Substitution analysis of a minibinder against a carboxymuconolactone decarboxylase-like protein

The binder covers a surface formed by several helices of the target and by loops near both ends of its chain, with a mix of nonpolar and charged side chains. The target is a carboxymuconolactone decarboxylase-like domain-containing protein from Actinomycetes, and the binder is an 89-residue minibinder. All structures and outcomes here are computed predictions, untested by experiment.

Target sequence: MSPHPPYLDKFHPDLYRGLGDVAKQLRKVFPDVDLPTSLIELVNVRVSQLNRCGTCLSIHVPAARRAGVDEYKLDVLPAWREVTAFTEQENAALELAETLTLLPQGRKNGDAALAACEVFAEEQVAALEWAIILINAYNRISIASHHPLLPPRKR

Starting binder sequence: GKYNEKYLIPAEAAKLFYDAEDKAIESGSKEKAAEIVDELLEKIRPFALDEEIYEEVARLAREAVENGLENFDKEFDKALDAFIRDRHF

This is the structural model for those sequences.
């Protein structure tokens, strides 16, 4: 049998539980600051595309559809800068996702955050950035652990 | 730190839910589907990281049965999604 790297979600379970507690608290923030699940899942999909996390895509693409993200938006999401399918708020959230995920070489998320404050309240921008931090962390856990894709549905 | 065999990765959780879903749909019976869902819920209970999330998963799974088998796969996915959120963002 081929060796498998350690499962980060199974080793040191108190660390994984602690991360899950942060995620649970953050999910309560979204309705409190009027951020819809559809926007959060759109961001989750985009970050998972950027990090090439297959497991997270197999979780979040269906979740985005259930939350009401148009199939057309999901199809063109990799080209979001080049199309007119996304609202001002969606474009701002996607810019935050890009800049906070692709940090190397001095790209300053601060400019994207200030621009996002033109179309979101400050507490909404902060919650979006926390969401981006968390999906990046979960992408890395799945990639480092070699998580398989969710199995295909038989139907 | 120790290795915890009790944690299900998302793919393992999805397999359990999909197997139960397939059996419930194949049964063609809301009564049989309810039994299959209850068996799944007992099977996954030791793997639940948070009791409130487990209770929500159970509520959604039973609601999918009550709504009937026509759209069961789509309704039951809500319960799987909730269970995955217990261990993934």
């Amino acid at each position: 049998m081929s060796p498998h790297p350690p499962y980060l979600d199974k080793f040191h379970p108190d660390l994984y539980r602690g991360l899950g507690d942060v995620a649970k608290q953050l999910r309560k923030v979204f309705p409190d600051v009027d951020l819809p699940t559809s926007l959060i899942e759109l961001v989750n999909v985009r970050v998972s595309q950027l990090n090439r996390c297959g497991t997270c895509l197999s979780i979040h693409v269906p979740a985005a559809r259930r939350a009401g993200v148009d199939e057309y938006k999901l199809d063109v999401l990799p080209a979001w800068r080049e199309v007119t399918a996304f609202t001002e708020q969606e474009n701002a959230a996607l810019e935050l996702a890009e800049t906070l995920t692709l940090l190397p070489q001095g790209r300053k998320n601060g400019d994207a955050a200030l621009a996002a404050c033109e179309v979101f309240a400050e507490e909404q921008v902060a919650a979006l950035e926390w969401a981006i931090i968390l999906i990046n962390a979960y992408n890395r856990i799945s990639i480092a652990s070699h998580h398989p894709l969710l199995p295909p549905r038989k139907r | 730190g120790k290795y915890n065999e009790k944690y299900l990765i998302p793919a393992e959780a999805a397999k359990l839910f999909y197997d139960a879903e397939d059996k419930a749909i194949e049964s063609g019976s809301k009564e049989k589907a309810a039994e299959i869902v209850d068996e799944l819920l007992e099977k996954i209970r030791p793997f639940a990281l948070d009791e409130e999330i487990y209770e929500e998963v159970a509520r959604l799974a039973r609601e999918a049965v009550e709504n009937g088998l026509e759209n069961f796969d789509k309704e039951f996915d809500k319960a799987l999604d909730a269970f995955i959120r217990d261990r993934h963002f």

At the outset, the binder's N-terminal loop runs along target Lys10 to Pro13, and its first helix follows the target's C-terminal tail. Binder helix 4 reaches target Arg27, Ile59 and Arg66, and the binder's last residue, Phe89, lies among several target helices. Each mutant is built on and compared with the current lead, the best design so far, which is initially the starting sequence.

1. With D81N in place, the target is predicted to be engaged about as well as by the current lead. Binder Asp81, in helix 4, forms a salt bridge with target Arg66. The similarly sized but neutral Asn keeps the packing and makes a hydrogen bond instead. In this background one polar interaction appears to stand in for the other, and the substitution is not kept.

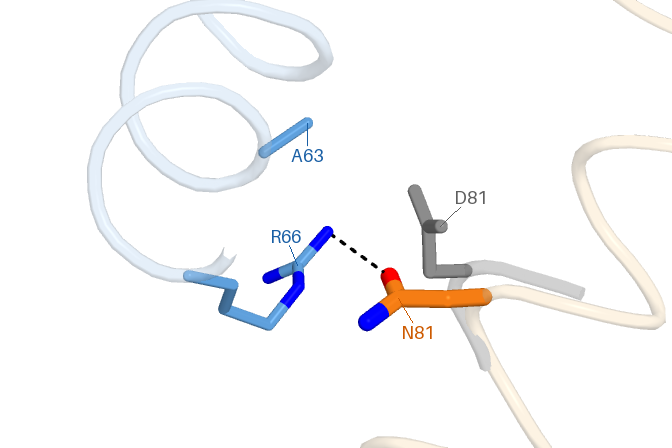
D81N beside target Ala63 and Arg66, with the old side chain in gray, the new one in orange and target residues in blue. These views use one predicted model apiece and draw its polar contacts as dashes; the description keeps to bonds found in a majority of the models.

2. The D73W mutant is expected to roughly keep the affinity of the current lead. Binder Asp73, in helix 4, only grazes target Arg153 and Arg155, whereas the larger Trp rests against Arg155. Contacts elsewhere are both gained and lost, the losses including the backbone hydrogen bond between binder Leu49 and target Arg17. These changes may offset each other, and Asp73 stays.

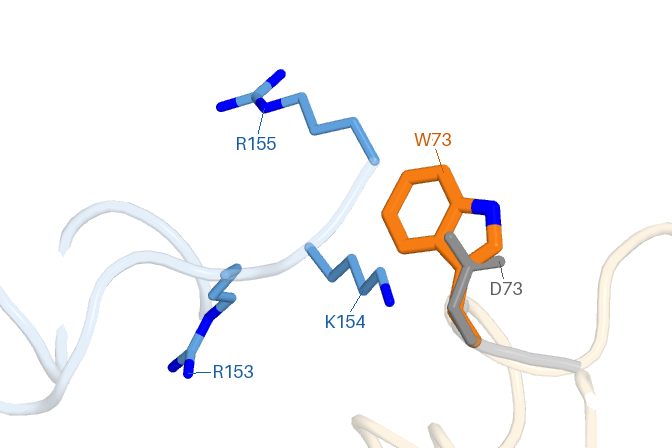
D73W with target Arg153, Lys154 and Arg155.

3. The substitution I53S is predicted to outperform the current lead. Binder Ile53, in helix 3, has no persistent contact with the target, and Ser only brushes target Lys24. Elsewhere, binder Glu5 gains a backbone hydrogen bond with target Lys10, and binder Pro10 and Leu49 gain packing against target His147 and Gly20, respectively. The benefit is probably indirect, perhaps from a change in how the binder sits. I53S is carried forward.

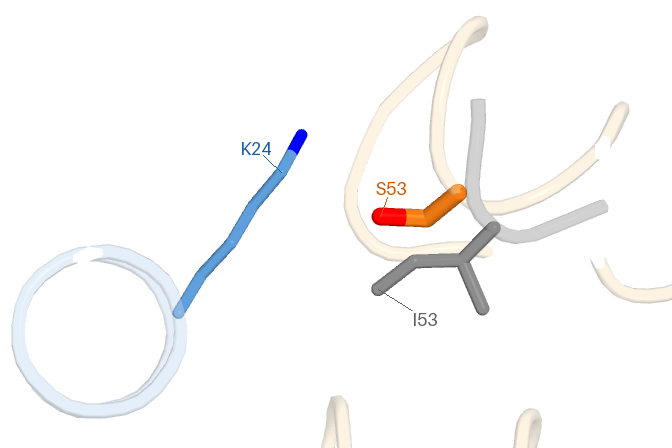
I53S with target Lys24.

4. With Y18F, L49R and S53D in place, modelled engagement is about equal to that of the current lead. In helix 1, binder Phe18 lies against target Pro151 and Arg153 as Tyr does. In a binder loop, Arg49 keeps the backbone hydrogen bond with target Arg17 and pairs with target Asp21, but packs less widely than Leu and brings positive charge near Arg17. Binder Asp53 pairs with target Lys24. The new salt bridges bring no net gain, and the set is dropped.

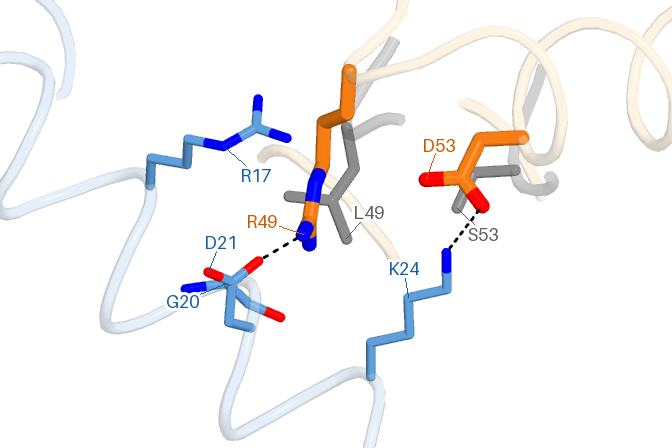
L49R and S53D with target Arg17, Gly20, Asp21 and Lys24.

5. The D81N mutant, now built with Ser53, is expected to gain affinity for the target. As in mutant 1, the salt bridge to target Arg66 becomes a hydrogen bond, and binder Asp77 gains packing against target Arg153. Here binder Pro46 also gains a backbone hydrogen bond with target Arg17. Because the local exchange is the same both times, its value seems to depend on the rest of the binder. D81N joins the current lead.

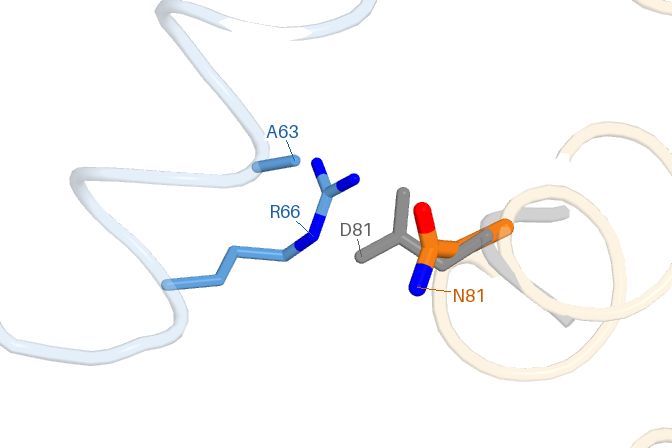
D81N with target Ala63 and Arg66.

6. The set A14T, E52F and F89W is predicted to underperform the current lead by a wide margin. Binder Thr14 keeps the helix 1 contacts with target Leu150 and Pro151. In helix 3, Phe52 gives up the salt bridge to target Lys24 and finds no lasting partner. Binder Trp89 occupies the same largely nonpolar pocket as Phe and hydrogen bonds to target Asn44. The lost charge pair or the bulkier ring could be responsible, but neither is tested alone. The set is discarded.

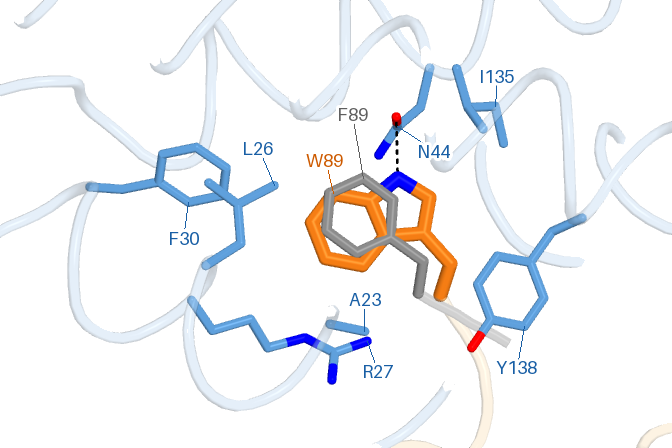
F89W among target Ala23, Leu26, Arg27, Phe30, Asn44, Ile135 and Tyr138.

7. With Y7R, E12H and R85Q in place, computed engagement is worse than for the current lead. Binder Tyr7 spreads across target Asp9, Lys10, Pro13 and Tyr16, while Arg touches only Lys10, and binder positions 2, 4 and 7 lose backbone hydrogen bonds to the target. Binder His12 lacks the salt bridge that Glu makes to target Lys10, and binder Gln85 stays against target Arg27. Loosening of the N-terminal loop is a plausible cause, though no single substitution can be blamed. None is kept.

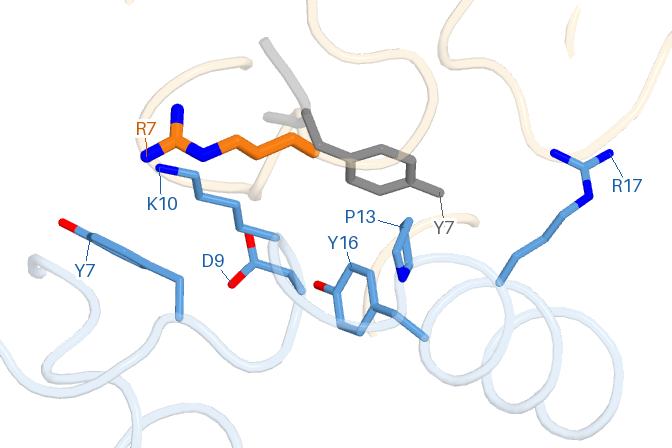
Binder substitution Y7R with target Tyr7, Asp9, Lys10, Pro13, Tyr16 and Arg17.

8. The mutant combining Y18N, N81D and R85E is expected to lose affinity. The short binder Asn18 hardly reaches target Pro151 and no longer meets target Arg153. Binder Asp81 forms salt bridges with target Arg66 and Arg153, while binder Glu85 remains against target Arg27 but approaches the like charge of target Glu41. Reduced packing, repulsion and the reversal at position 81 may each contribute. The current lead is unchanged.

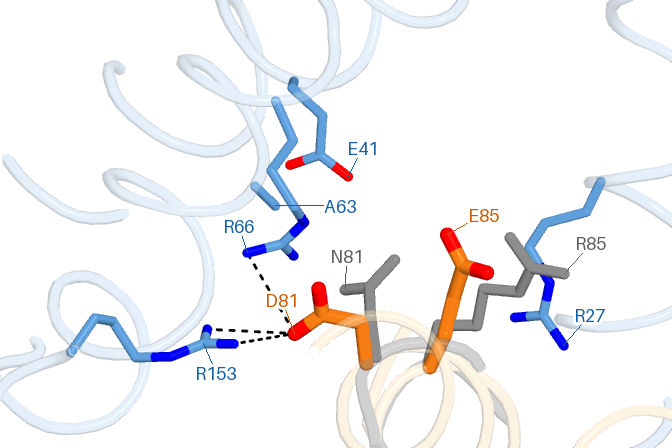
R85E and N81D with target Arg27, Glu41, Ala63, Arg66 and Arg153.

9. The substitution K2Y is predicted to roughly match the current lead. Position 2, in the binder's N-terminal loop, holds target His12 through a hydrogen bond between the backbones, which Tyr preserves. The ring adds packing against that histidine, while binder Pro46 loses its bond with target Arg17. Lys2 is retained.

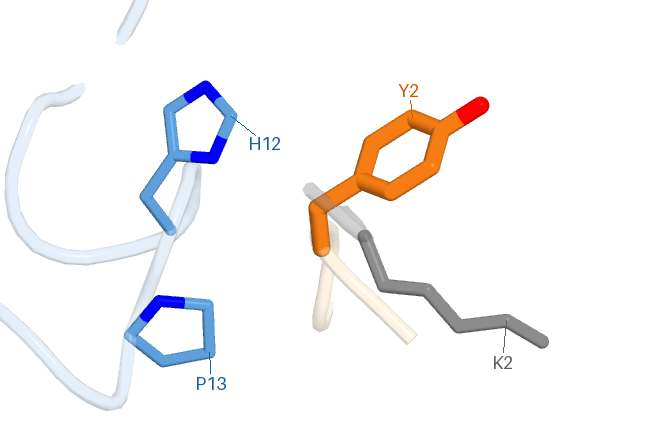
K2Y with target His12 and Pro13.

10. With D86L in place, the target is predicted to be engaged less well than by the current lead. Binder Asp86, in helix 4, makes only glancing contact with target Gly20, and Leu does the same with target Arg27, so direct contacts explain little. Binder Pro10 loses its packing against target His147, and binder Pro46 its bond with target Arg17. Placing a nonpolar side chain where it has little to cover may also carry a cost. Asp86 stays.

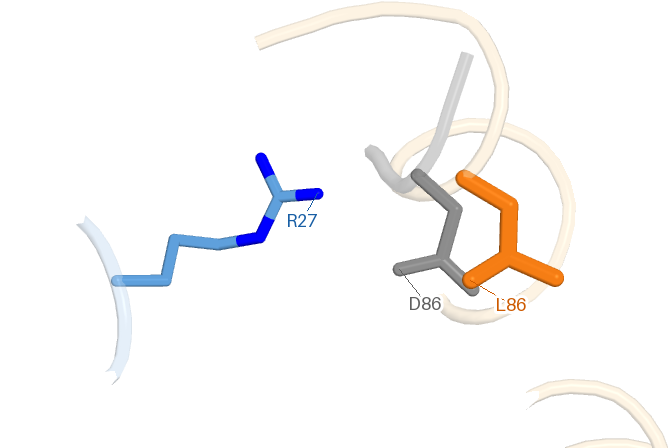
D86L with target Arg27.

11. The K2S mutant is expected to have about the affinity of the current lead. The backbone pairing with target His12 survives, and binder Pro46 again loses its bond with target Arg17. Lys, Tyr and Ser perform alike despite their differences in size and charge, which suggests that this position contributes through its main chain. The substitution is not adopted.

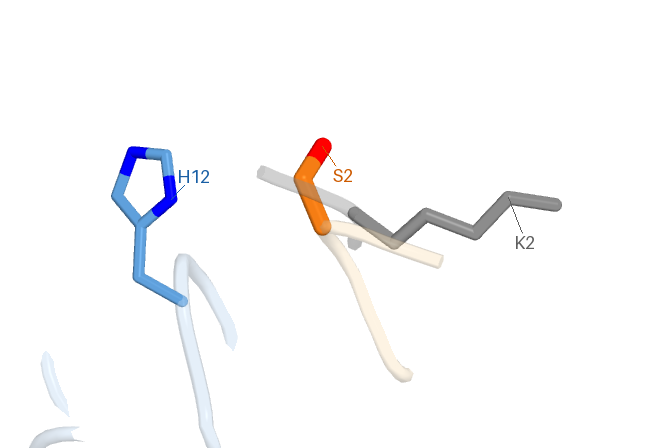
K2S with target His12.

12. The substitution L49V is predicted to underperform the current lead. Binder Leu49 lies across target Arg17, Gly20, Asp21 and Lys24 and makes a backbone hydrogen bond with Arg17. Val sustains none of this, and binder positions 2, 5 and 7 also lose backbone hydrogen bonds. The shorter, beta-branched side chain probably cannot reach the target helix, which the long Arg of mutant 4 still does. Leu49 is retained.

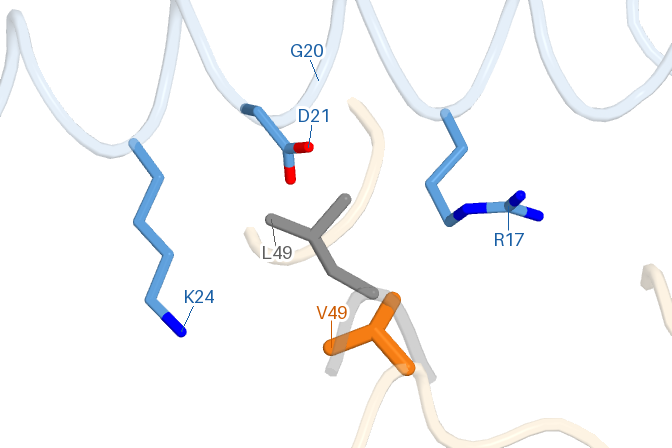
L49V with target Arg17, Gly20, Asp21 and Lys24.

13. With E12D, Y18L and E21K in place, all in helix 1, modelled engagement is better than for the current lead. Binder Asp12 loses the salt bridge to target Lys10, binder Lys21 loses those to target Arg153 and Arg155, and binder Leu18 keeps only target Pro151. Meanwhile, binder Leu80 and Asn81 take up target Arg153 through packing and a hydrogen bond, and binder Ile9 reaches target Lys10. This rearrangement may outweigh the lost charge pairs, but the credit cannot be divided. All three substitutions are carried forward.

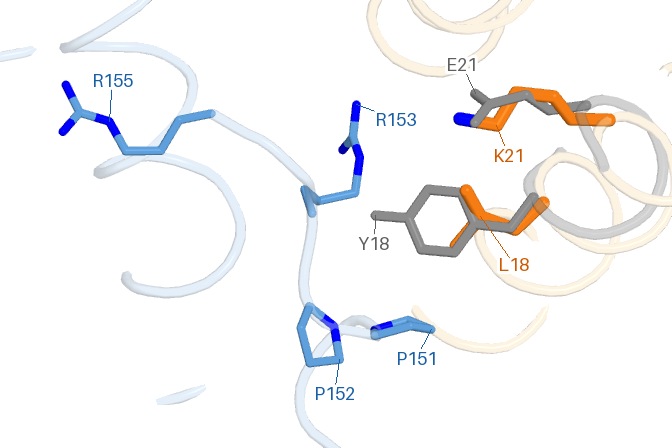
Y18L and E21K with target Pro151, Pro152, Arg153 and Arg155.

14. The N81D mutant is expected to lose affinity for the target. Binder Asn81 lies against target Arg66 and hydrogen bonds to target Arg153. Asp forms salt bridges with both, but that packing disappears, as do the contacts of binder Ile9 with target Lys10 and binder Ile84 with target Leu150. A charged group is costly to strip of water, and in this background the salt bridges may not repay that cost and the lost packing. Asn81 stays.

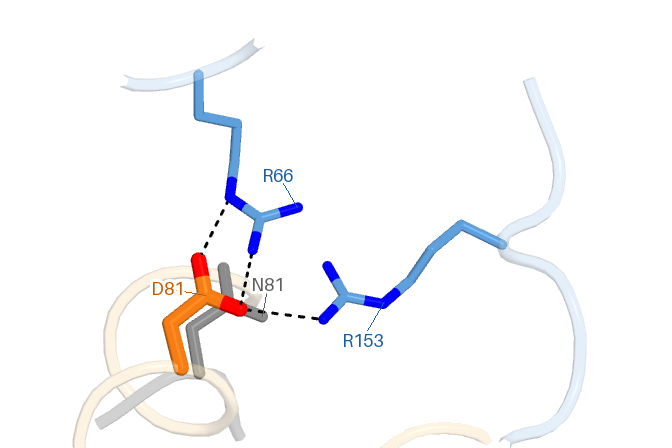
N81D with target Arg66 and Arg153.

15. The substitution I9Y is predicted to underperform the current lead. Binder Ile9, just before helix 1, spans both terminal loops of the target, touching its Tyr7, Lys10, His147 and Pro148. The new Tyr hydrogen bonds to target Ser142 and His147 but packs only against the latter, and binder Glu5 loses its backbone bond with target Lys10. The polar contacts apparently fail to replace the broader fit of Ile, which is retained.

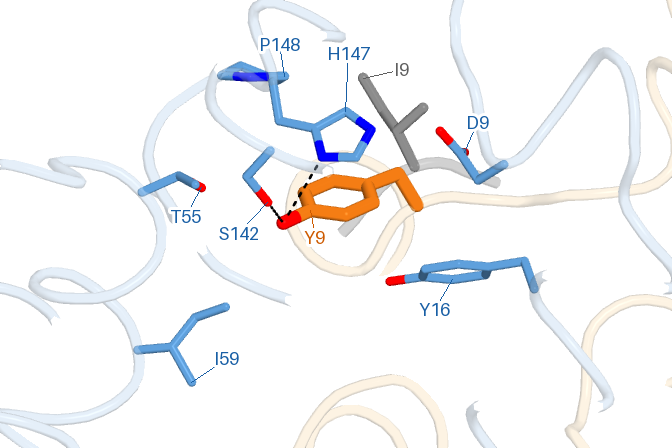
I9Y with target Asp9, Tyr16, Thr55, Ile59, Ser142, His147 and Pro148.

16. With A82E in place, computed engagement is about level with that of the current lead. Neither Ala nor Glu at this position in binder helix 4 makes a consistent contact with the target, and the rest of the interface is unchanged. The added charge seems to have no target partner, and Ala82 stays.

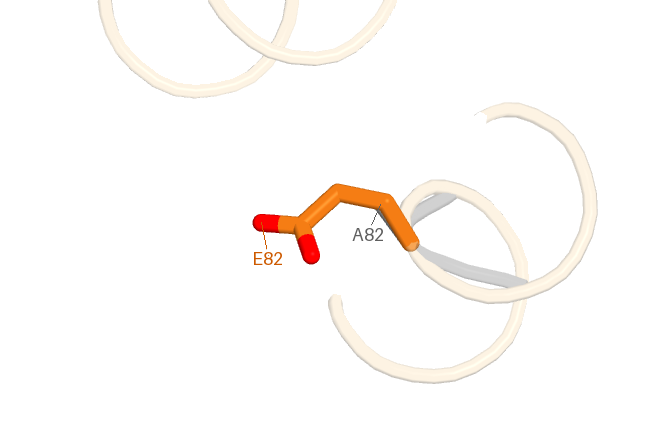
A82E, with no target residue close enough to be drawn.

17. The S53T mutant is expected to roughly keep the affinity of the current lead. With its extra methyl group, binder Thr53 settles against target Lys24, but binder Ile9 and Ile84 lose contact with target Lys10 and Leu150, respectively. Together with mutants 3 and 4, this suggests that several small polar side chains suit the position. Ser53 is retained.

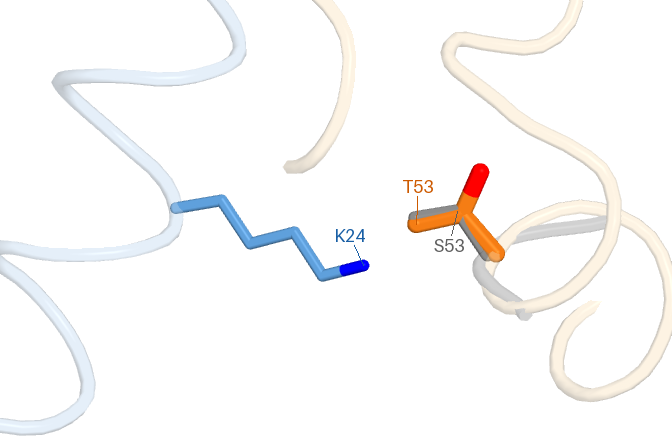
S53T with target Lys24.

The best design overall is mutant 13, which differs from the start by E12D, Y18L, E21K, I53S and D81N. It is predicted to engage the target far better than the starting binder, and its interface is modelled with confidence.

Final binder sequence: GKYNEKYLIPADAAKLFLDAKDKAIESGSKEKAAEIVDELLEKIRPFALDEESYEEVARLAREAVENGLENFDKEFDKALNAFIRDRHF

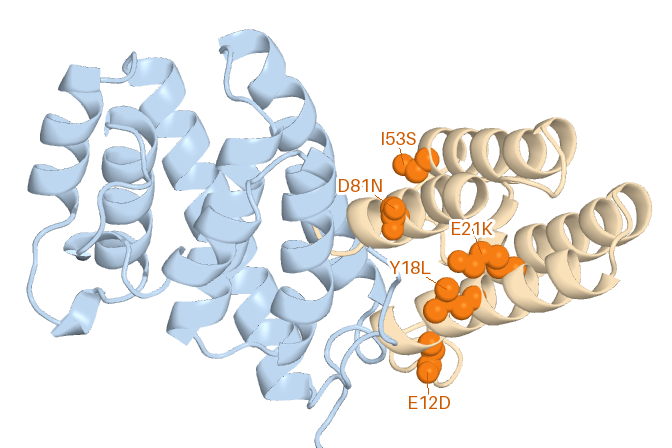
The final complex, with the target in pale blue, the binder in pale orange and the side chains that differ from the start as orange spheres.

The predictions favor a binder whose N-terminal loop pairs its backbone with target Lys10 and His12, supported by an aromatic Tyr at binder position 7 and an aliphatic Ile at position 9. They favor a side chain with the reach of Leu at position 49, a small polar one at 53 and Asp over Leu at 86. With Ser53 present, neutral Asn is preferred to Asp at 81. Binder Phe89 fills the pocket lined by target Leu26, Phe30, Leu134, Ile135 and Tyr138, and binder Glu52 pairs with target Lys24. The evidence for binder positions 7, 52 and 89 comes only from combined substitutions, as does that for the favored set of Asp12, Leu18 and Lys21. Binder positions 2, 73 and 82 tolerate the changes tried.

The predictions disfavor Val at position 49, Tyr at position 9 and especially the combination of Thr14, Phe52 and Trp89. Although this target surface is rich in Arg and Lys, extra salt bridges do not reliably improve modelled binding, and preserving close packing and backbone pairing appears to count for more.